The target is an Asp23/Gls24 family envelope stress response protein from Pseudonocardiaceae. The site covers alanine-rich helical surfaces and nearby loops and strands, edged with glutamates and arginines.

Target sequence: MEPAEHVEPAERVEAALLAHPSVARLHGGFASYLPGRRVDGVRLTDRTAVSVVLRAGRPIPEVVEELRAAVREVAGPAPVDITVADLEDL

Starting nanobody (VHH) sequence: QVQLVETGGGLVQPGGSLRLSCTASRYTFDIYAMNWVRQAPGKGLEWLSGIYPKGKVTYYVDSVKGRFTISRDNAKNTLYLQMNSLQPDDTAVYFCARRDAGYTSESRDYWGQGTQVTVSS

Backbone model:
């Protein structure tokens, strides 16, 4: 029996991204398809691809590296590709 | 259901330090990022800092970077905020929070009741 293992990897990545205050939302340029739901802006293959809309205010390279580290913490060592699809004004 | 209880607030002088604690249920704690959020009198919510499940990745807003340190102890289901060099502008109610990636629900976040921090001479 698999206790608490029902949280899908794409959902863990989604949660990690949305927990960052500079992330306004995930962007739906691509998605992961799960039983009964879709996670926009996350694709898990031999790489982890994510697409986000960021809030303006902090240097984009610093935010991106924080997000890369967060994704690796929750999804493991696969390479992480991060797309910043848009910026929202403050 | 998620329960979050903040403690450790109080009255301190400028330049002082406080350590806040937040106790969570252990089985919801170790797979979620956790955050500290504050609300100063008459102002909106400010998301100050976060820490990811393993405790290795953190973030801070610029106003507290270098002064505040977030940490967690997953064995005790406890989140911490060490606050140094406190100034009057840090006066606020401090909440620990767990942000869930919500469906379409308005209940995306879970909050404690908060703990008051007052920095005054």
């Amino acid at each position: 029996m698999e206790p608490a293992e029902h949280v899908e990897p794409a959902e863990r990545v989604e949660a990690a991204l949305l927990a960052h205050p500079s992330v306004a939302r995930l962007h739906g340029g691509f998605a992961s398809y799960l039983p009964g739901r879709r996670v926009d802006g996350v694709r898990l293959t031999d790489r982890t691809a994510v697409s986000v809309v960021l809030r303006a205010g902090r240097p984009i390279p610093e935010v991106v590296e924080e997000l890369r580290a967060a994704v690796r913490e929750v999804a493991g060592p696969a390479p992480v590709d991060i797309t910043v699809a848009d910026l929202e004004d403050l | 259901q998620v329960q979050l209880v903040e403690t450790g607030g109080g009255l301190v002088q400028p330049g002082g330090s406080l350590r806040l604690s937040c106790t969570a249920s252990r089985y919801t704690f170790d797979i979620y990022a956790m955050n500290w959020v504050r609300q100063a009198p008459g102002k909106g919510l400010e998301w100050l800092s976060g820490i990811y499940p393993k405790g290795k990745v953190t973030y801070y807003v610029d106003s507290v970077k270098g002064r505040f340190t977030i940490s967690r102890d997953n064995a005790k289901n406890t989140l911490y905020l060490q606050m140094n060099s406190l100034q009057p502008d840090d006066t606020a109610v401090y909440f620990c929070a767990r942000r869930d990636a919500g469906y379409t629900s308005e209940s995306r976040d879970y909050w404690g009741q908060g703990t008051q921090v007052t920095v005054s001479s």

All structures and binding effects here are computed, not measured, and may be mistaken. Numbering runs sequentially along each chain rather than by an antibody scheme. Each candidate changes the working design, the best binder so far.

## Candidate 1

The Tyr52→Leu + Lys54→Leu mutant is expected to bind less avidly than the starting design. In the original CDR2, Tyr52 rests against target Ala16 and Ala70 and hydrogen-bonds to the Ala16 backbone, while Lys54 hydrogen-bonds to target Glu73. The mutant has no reliable pose and is dropped.

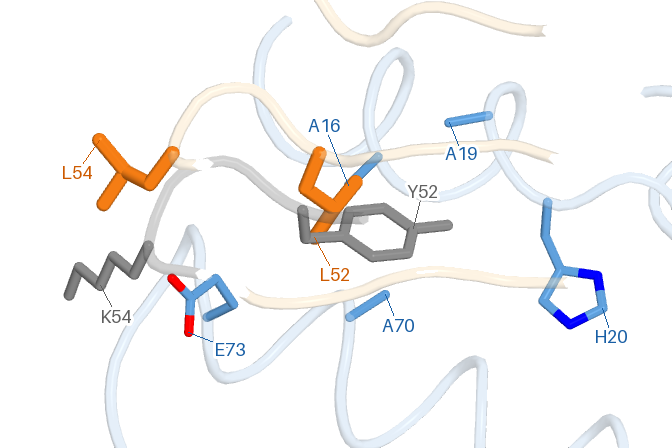
Tyr52→Leu + Lys54→Leu, with old side chains gray, new ones orange and target residues, including Ala16, Ala70 and Glu73, blue. These views use one predicted model apiece and draw its polar contacts as dashes; the text follows the consensus of the predictions, so the two can differ.

## Candidate 2

With Ala33→Ile + Lys54→Asn, the binder is predicted to grip more loosely than the working design. Ala33 in CDR1 only grazes target Ala19, and isoleucine may crowd that spot. However, Lys54 changes too and the new contacts are uncertain. Neither change is kept.

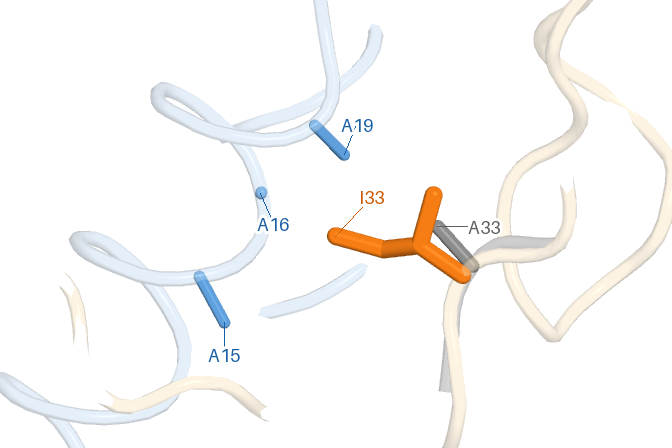
Ala33→Ile, overlaid on the earlier pose beside target Ala15, Ala16 and Ala19.

## Candidate 3

The Tyr52→Phe + Val57→Asn variant is predicted to bind more weakly, and is set aside. Phenylalanine lacks the hydroxyl that bonds to target Ala16, and asparagine puts a polar group where valine covers target Ala69, Ala70 and Glu73. Either could hurt; no dependable pose emerges.

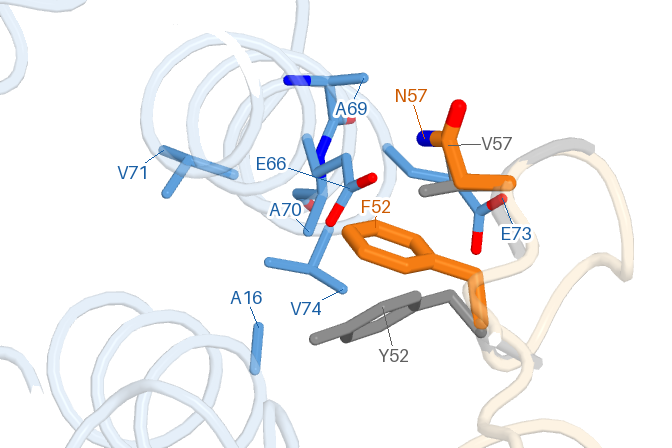
Tyr52→Phe + Val57→Asn, overlaid on the earlier pose near target Ala16, Ala69, Ala70 and Glu73.

## Candidate 4

For Tyr59→Asp, the computed verdict is impaired binding, so tyrosine stays. It lies against target His20 and Pro21 and hydrogen-bonds to the Ala19 backbone. The variant cannot be placed confidently, but a short, charged side chain plausibly covers this patch poorly.

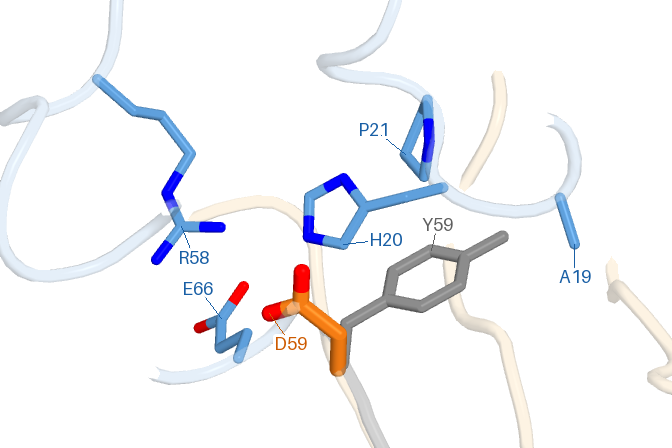
Tyr59→Asp, overlaid on the earlier pose near target Ala19, His20, Pro21 and Glu66.

## Candidate 5

Versus the working design, Tyr52→Leu alone is predicted to bind worse and is discarded. Its pose is unresolved, but hydrophobicity alone seems insufficient: leucine offers neither a flat ring for target Ala16 and Ala70 nor a hydroxyl for the Ala16 backbone.

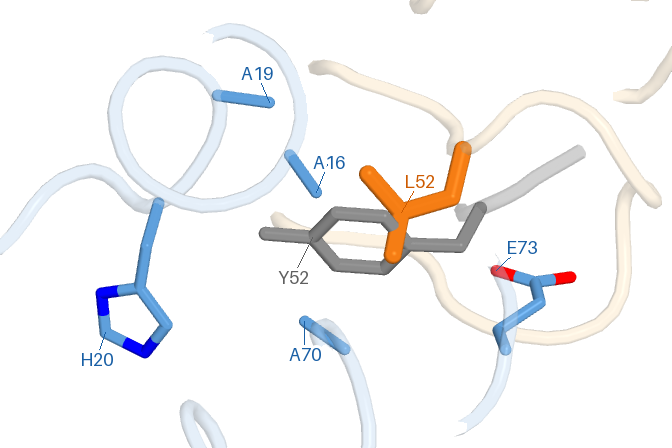
Tyr52→Leu near target Ala16, Ala19 and Ala70.

## Candidate 6

The binder with Lys54→Ser + Val57→Asn is a weaker predicted hit and is not kept. Both original residues contact target Glu73, and valine also covers Ala69 and Ala70. Losing that nonpolar cover may matter, though the changes are not separated and the new geometry is uncertain.

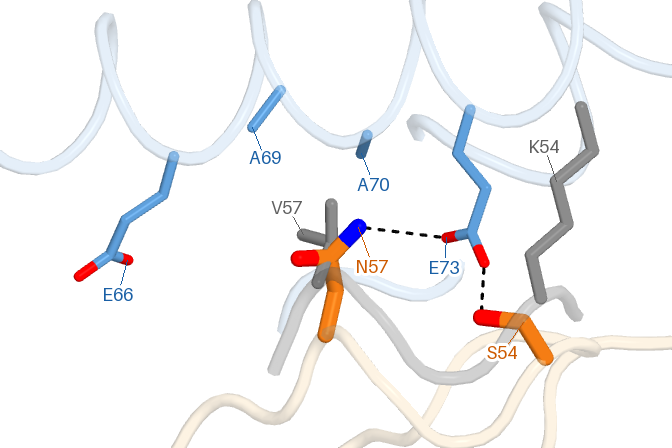
Lys54→Ser + Val57→Asn near target Ala69, Ala70 and Glu73.

## Candidate 7

The Tyr59→His mutant is modelled to bind about as well as the working design, which stays. Histidine trades contacts with target Ala19, His20 and Pro21 for packing against Glu66, and binder Lys65 no longer approaches the like-charged target Arg58. Given aspartate's result, a ring may be what this position needs.

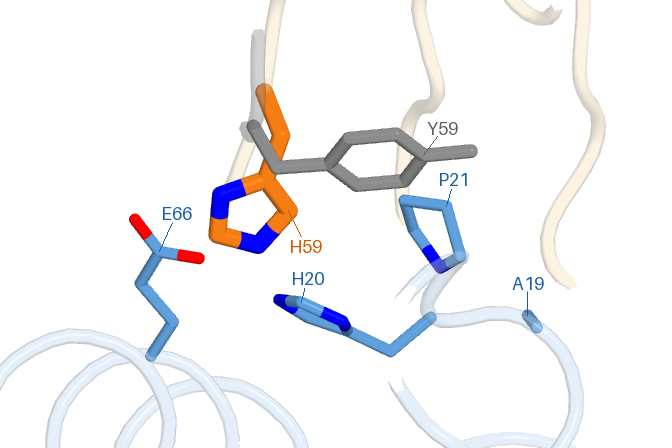
Tyr59→His near target Ala19, His20, Pro21 and Glu66.

## Candidate 8

Once Lys56→Leu is made, the binder is expected to grip about as tightly as before. Both residues hydrogen-bond to target Glu73 through their own backbone, which probably makes the side chain unimportant. Lysine remains.

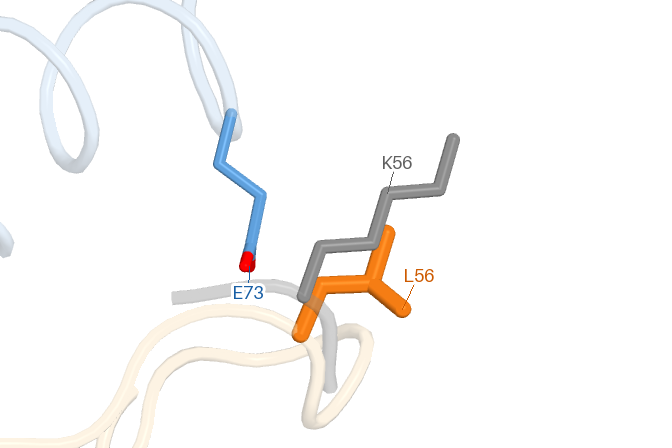
Lys56→Leu beside target Glu73.

## Candidate 9

The Ile31→Glu + Arg99→Tyr variant is predicted to show weaker binding, and is dropped. Ile31 only brushes target Val7 and Arg12, whereas Arg99 in CDR3 lies across target Leu18 and Ala19 and hydrogen-bonds to the Leu18 backbone. Arg99 has more to lose, but without a trustworthy pose the cause stays open.

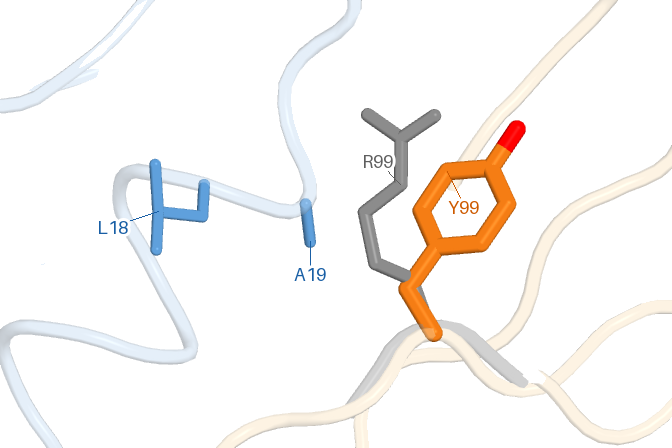
Arg99→Tyr, overlaid on the earlier pose beside target Leu18 and Ala19.

## Candidate 10

Introducing Tyr59→Asp + Ala101→Gly is predicted to impair binding, so neither is retained. The pair removes the ring against target His20 and Pro21 and the methyl against Glu14, and yields no clear pose. Aspartate is already unfavorable alone, leaving glycine's share unknown.

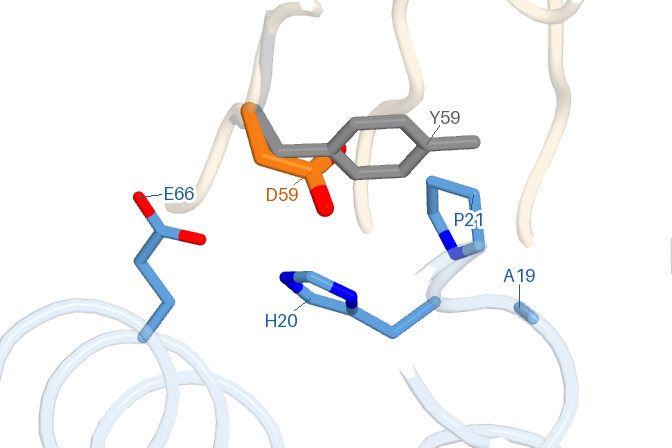
Tyr59→Asp, overlaid on the earlier pose near target Ala19, His20 and Pro21.

## Candidate 11

Against the working design, Gly102→Asp + Ser107→Ile is modelled to bind far better. Neither original CDR3 residue has a steady contact. Now Ile107 packs against target Leu18, a natural hydrophobic pairing, while Asp102 skims target Arg37. Binder Tyr103 gains packing against that arginine, and Ser105 a hydrogen bond to it. Both changes enter the working design.

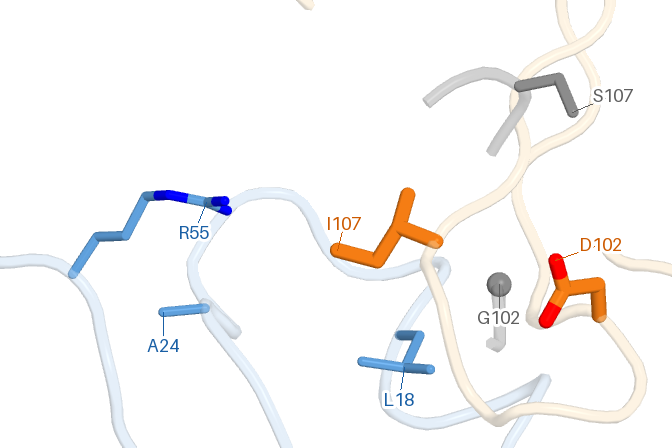
Gly102→Asp + Ser107→Ile near target Leu18, Ala24 and Arg55, with the old binder overlaid on the new pose.

## Candidate 12

Asp30→Ser + Ile31→Asn gives a stronger predicted hit, and both are carried forward. Neither new residue holds a steady contact, and Ile31's faint contacts with target Glu5, Val7 and Arg12 disappear. Elsewhere, binder Tyr27 and Tyr59 settle against target Glu2 and Glu66 respectively, while Tyr103 loses its packing against target Arg37. The benefit looks indirect, perhaps from removing negative charge near the target's acidic N-terminus.

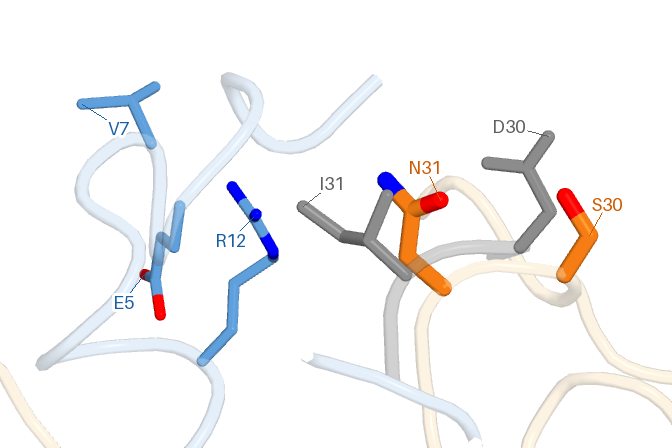
Asp30→Ser + Ile31→Asn near target Glu5, Val7 and Arg12.

## Candidate 13

The Thr104→Gly mutant is expected to bind less avidly, so threonine stays. Neither residue steadily touches the target, although binder Tyr27 loses its packing against target Glu2. Local contacts do not explain the result; glycine may make CDR3 too flexible.

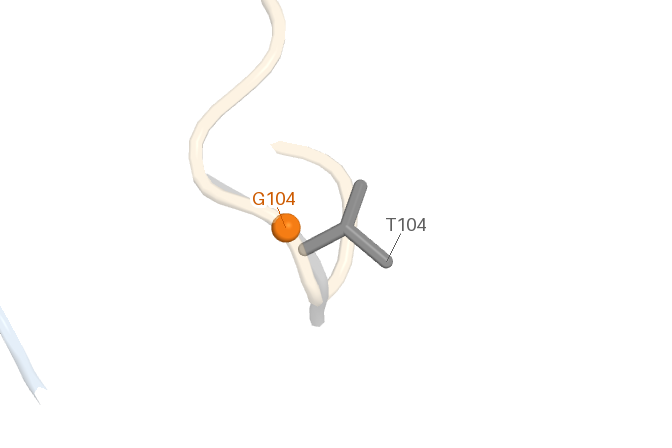
Thr104→Gly, with no target residue close enough to draw.

## Candidate 14

With Arg26→Gly + Tyr27→Phe, the predicted grip is about as tight as before. Arg26's backbone-to-backbone hydrogen bond with target Glu2 and Tyr27's packing there both fade to glancing contacts, suggesting that this edge contributes little. The working design is unchanged.

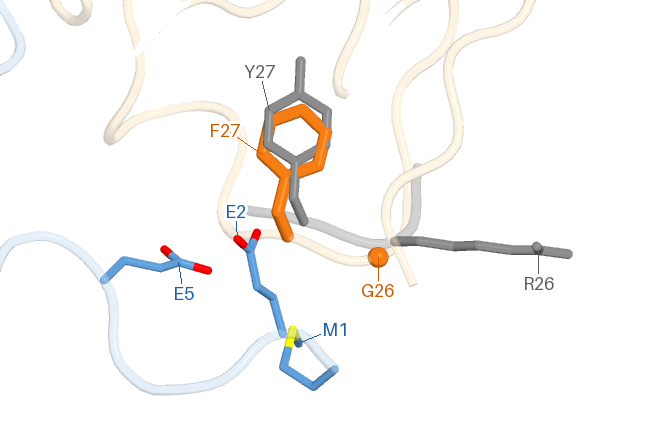
Arg26→Gly + Tyr27→Phe near target Met1, Glu2 and Glu5.

## Candidate 15

The Val57→Asn + Ser105→Gly variant is expected to bind more weakly, and is set aside. Asn57 adds hydrogen bonds to target Glu73 and the Ala69 backbone but gives up packing against Ala70 and Glu73. Gly105 loses serine's hydrogen bonds to target Glu14 and Arg37. The new polar contacts, including one from binder Asn35 to target Ala19, apparently do not offset the losses.

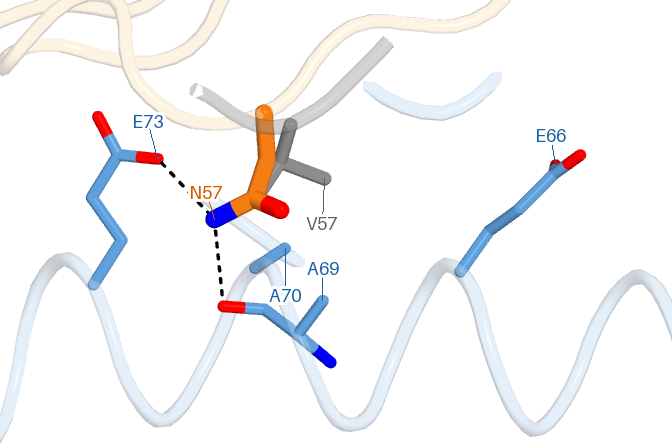
Val57→Asn near target Ala69, Ala70 and Glu73.

## Candidate 16

For Ala101→Met + Ile107→Phe, the computed verdict is severely impaired binding, and both are dropped. Ala101 fits against target Glu14 and Leu18, with Ile107 also on Leu18. Two larger side chains may overfill this space, though no reliable pose confirms it.

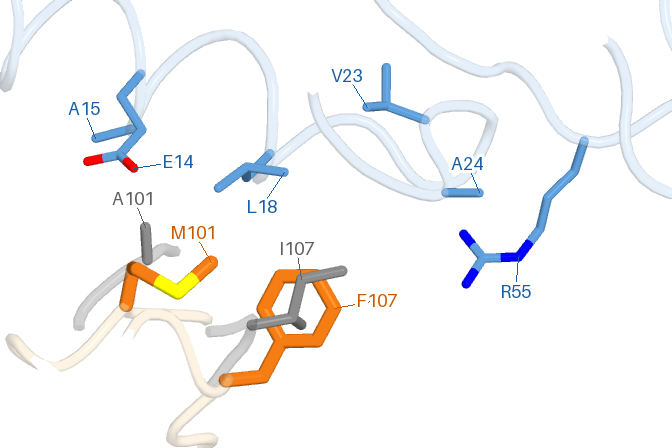
Ala101→Met + Ile107→Phe near target Glu14, Ala15, Leu18 and Ala24.

## Candidate 17

Versus the working design, Asp102→Gly is predicted to bind better, and this return to the starting residue is kept. Both residues merely graze target Glu14 and Arg37, but binder Tyr103 regains its packing against that arginine, and Arg108 forms a salt bridge with target Glu5. Glycine may relax the loop or relieve repulsion from Glu14. By inference, Ile107 is the useful change in candidate 11.

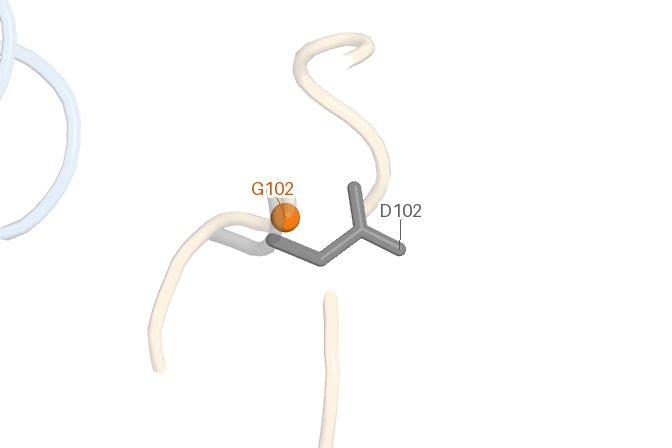
Asp102→Gly, with no target residue near enough to draw.

## Candidate 18

The binder with Lys54→Gly + Asp100→Glu is a far weaker predicted hit and is discarded. Gly54 keeps the backbone hydrogen bond to target Glu73 but loses the packing. Asp100 rests against target His6, near the like-charged Glu5, whereas Glu100 finds no steady partner. Binder Ala101 also loses its hydrogen bond to target His6, and Arg26 and Tyr27 release target Glu2, suggesting wider disengagement from the N-terminus.

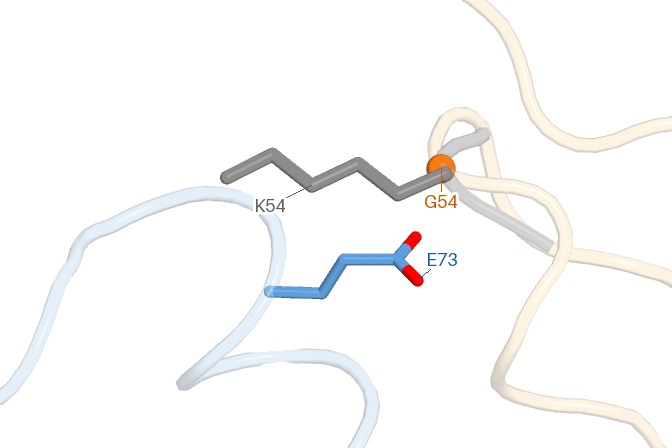
Lys54→Gly beside target Glu73.

## Candidate 19

The Ser105→Trp mutant is expected to bind far less avidly, so serine stays. Serine hydrogen-bonds to target Glu14 and Arg37, while tryptophan makes no lasting contact. Backbone hydrogen bonds from binder Arg26, Ala101 and Tyr103 to target Glu2, His6 and Arg37, respectively, also vanish. The bulky ring probably displaces CDR3.

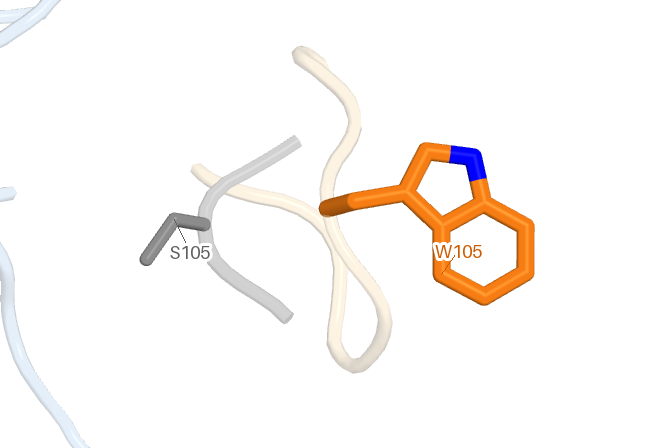
Ser105→Trp, with the old binder overlaid on the new pose and no target residue close enough to draw.

## Final design

The best design is candidate 17, which carries Asp30→Ser + Ile31→Asn + Ser107→Ile and is predicted to bind far better than the start.

Final sequence: QVQLVETGGGLVQPGGSLRLSCTASRYTFSNYAMNWVRQAPGKGLEWLSGIYPKGKVTYYVDSVKGRFTISRDNAKNTLYLQMNSLQPDDTAVYFCARRDAGYTSEIRDYWGQGTQVTVSS

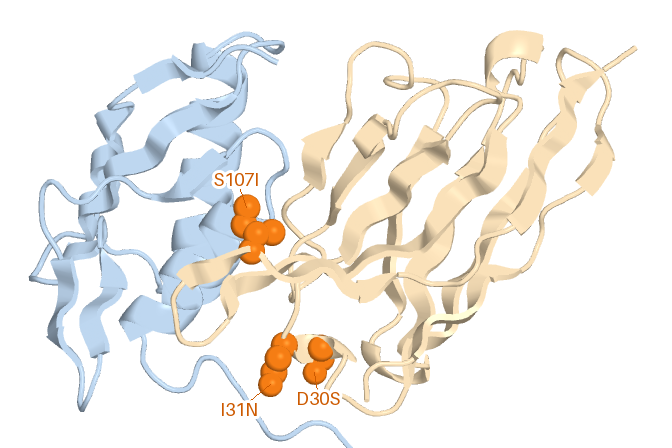
The final complex, with the target pale blue, the binder pale orange and side chains that differ from the start as orange spheres.

In CDR2, the predictions favor close cover of the target's alanine-rich helices: tyrosine at 52, a ring such as tyrosine or histidine at 59, and probably Val57 and Lys54, although those two are only changed in pairs. Position 56 acts through its backbone and accepts lysine or leucine.

In CDR3, they favor aliphatic Ile107 against target Leu18, small polar Ser105 bonding to target Glu14 and Arg37, glycine at 102 and threonine at 104. Paired changes also support keeping binder Arg99, Asp100 and Ala101, and using neutral, polar Ser30 and Asn31 in CDR1.

The predictions argue against aspartate at binder positions 59 and 102, leucine at 52, glycine at 104, a bulky ring at 105, and enlarging 101 and 107 together.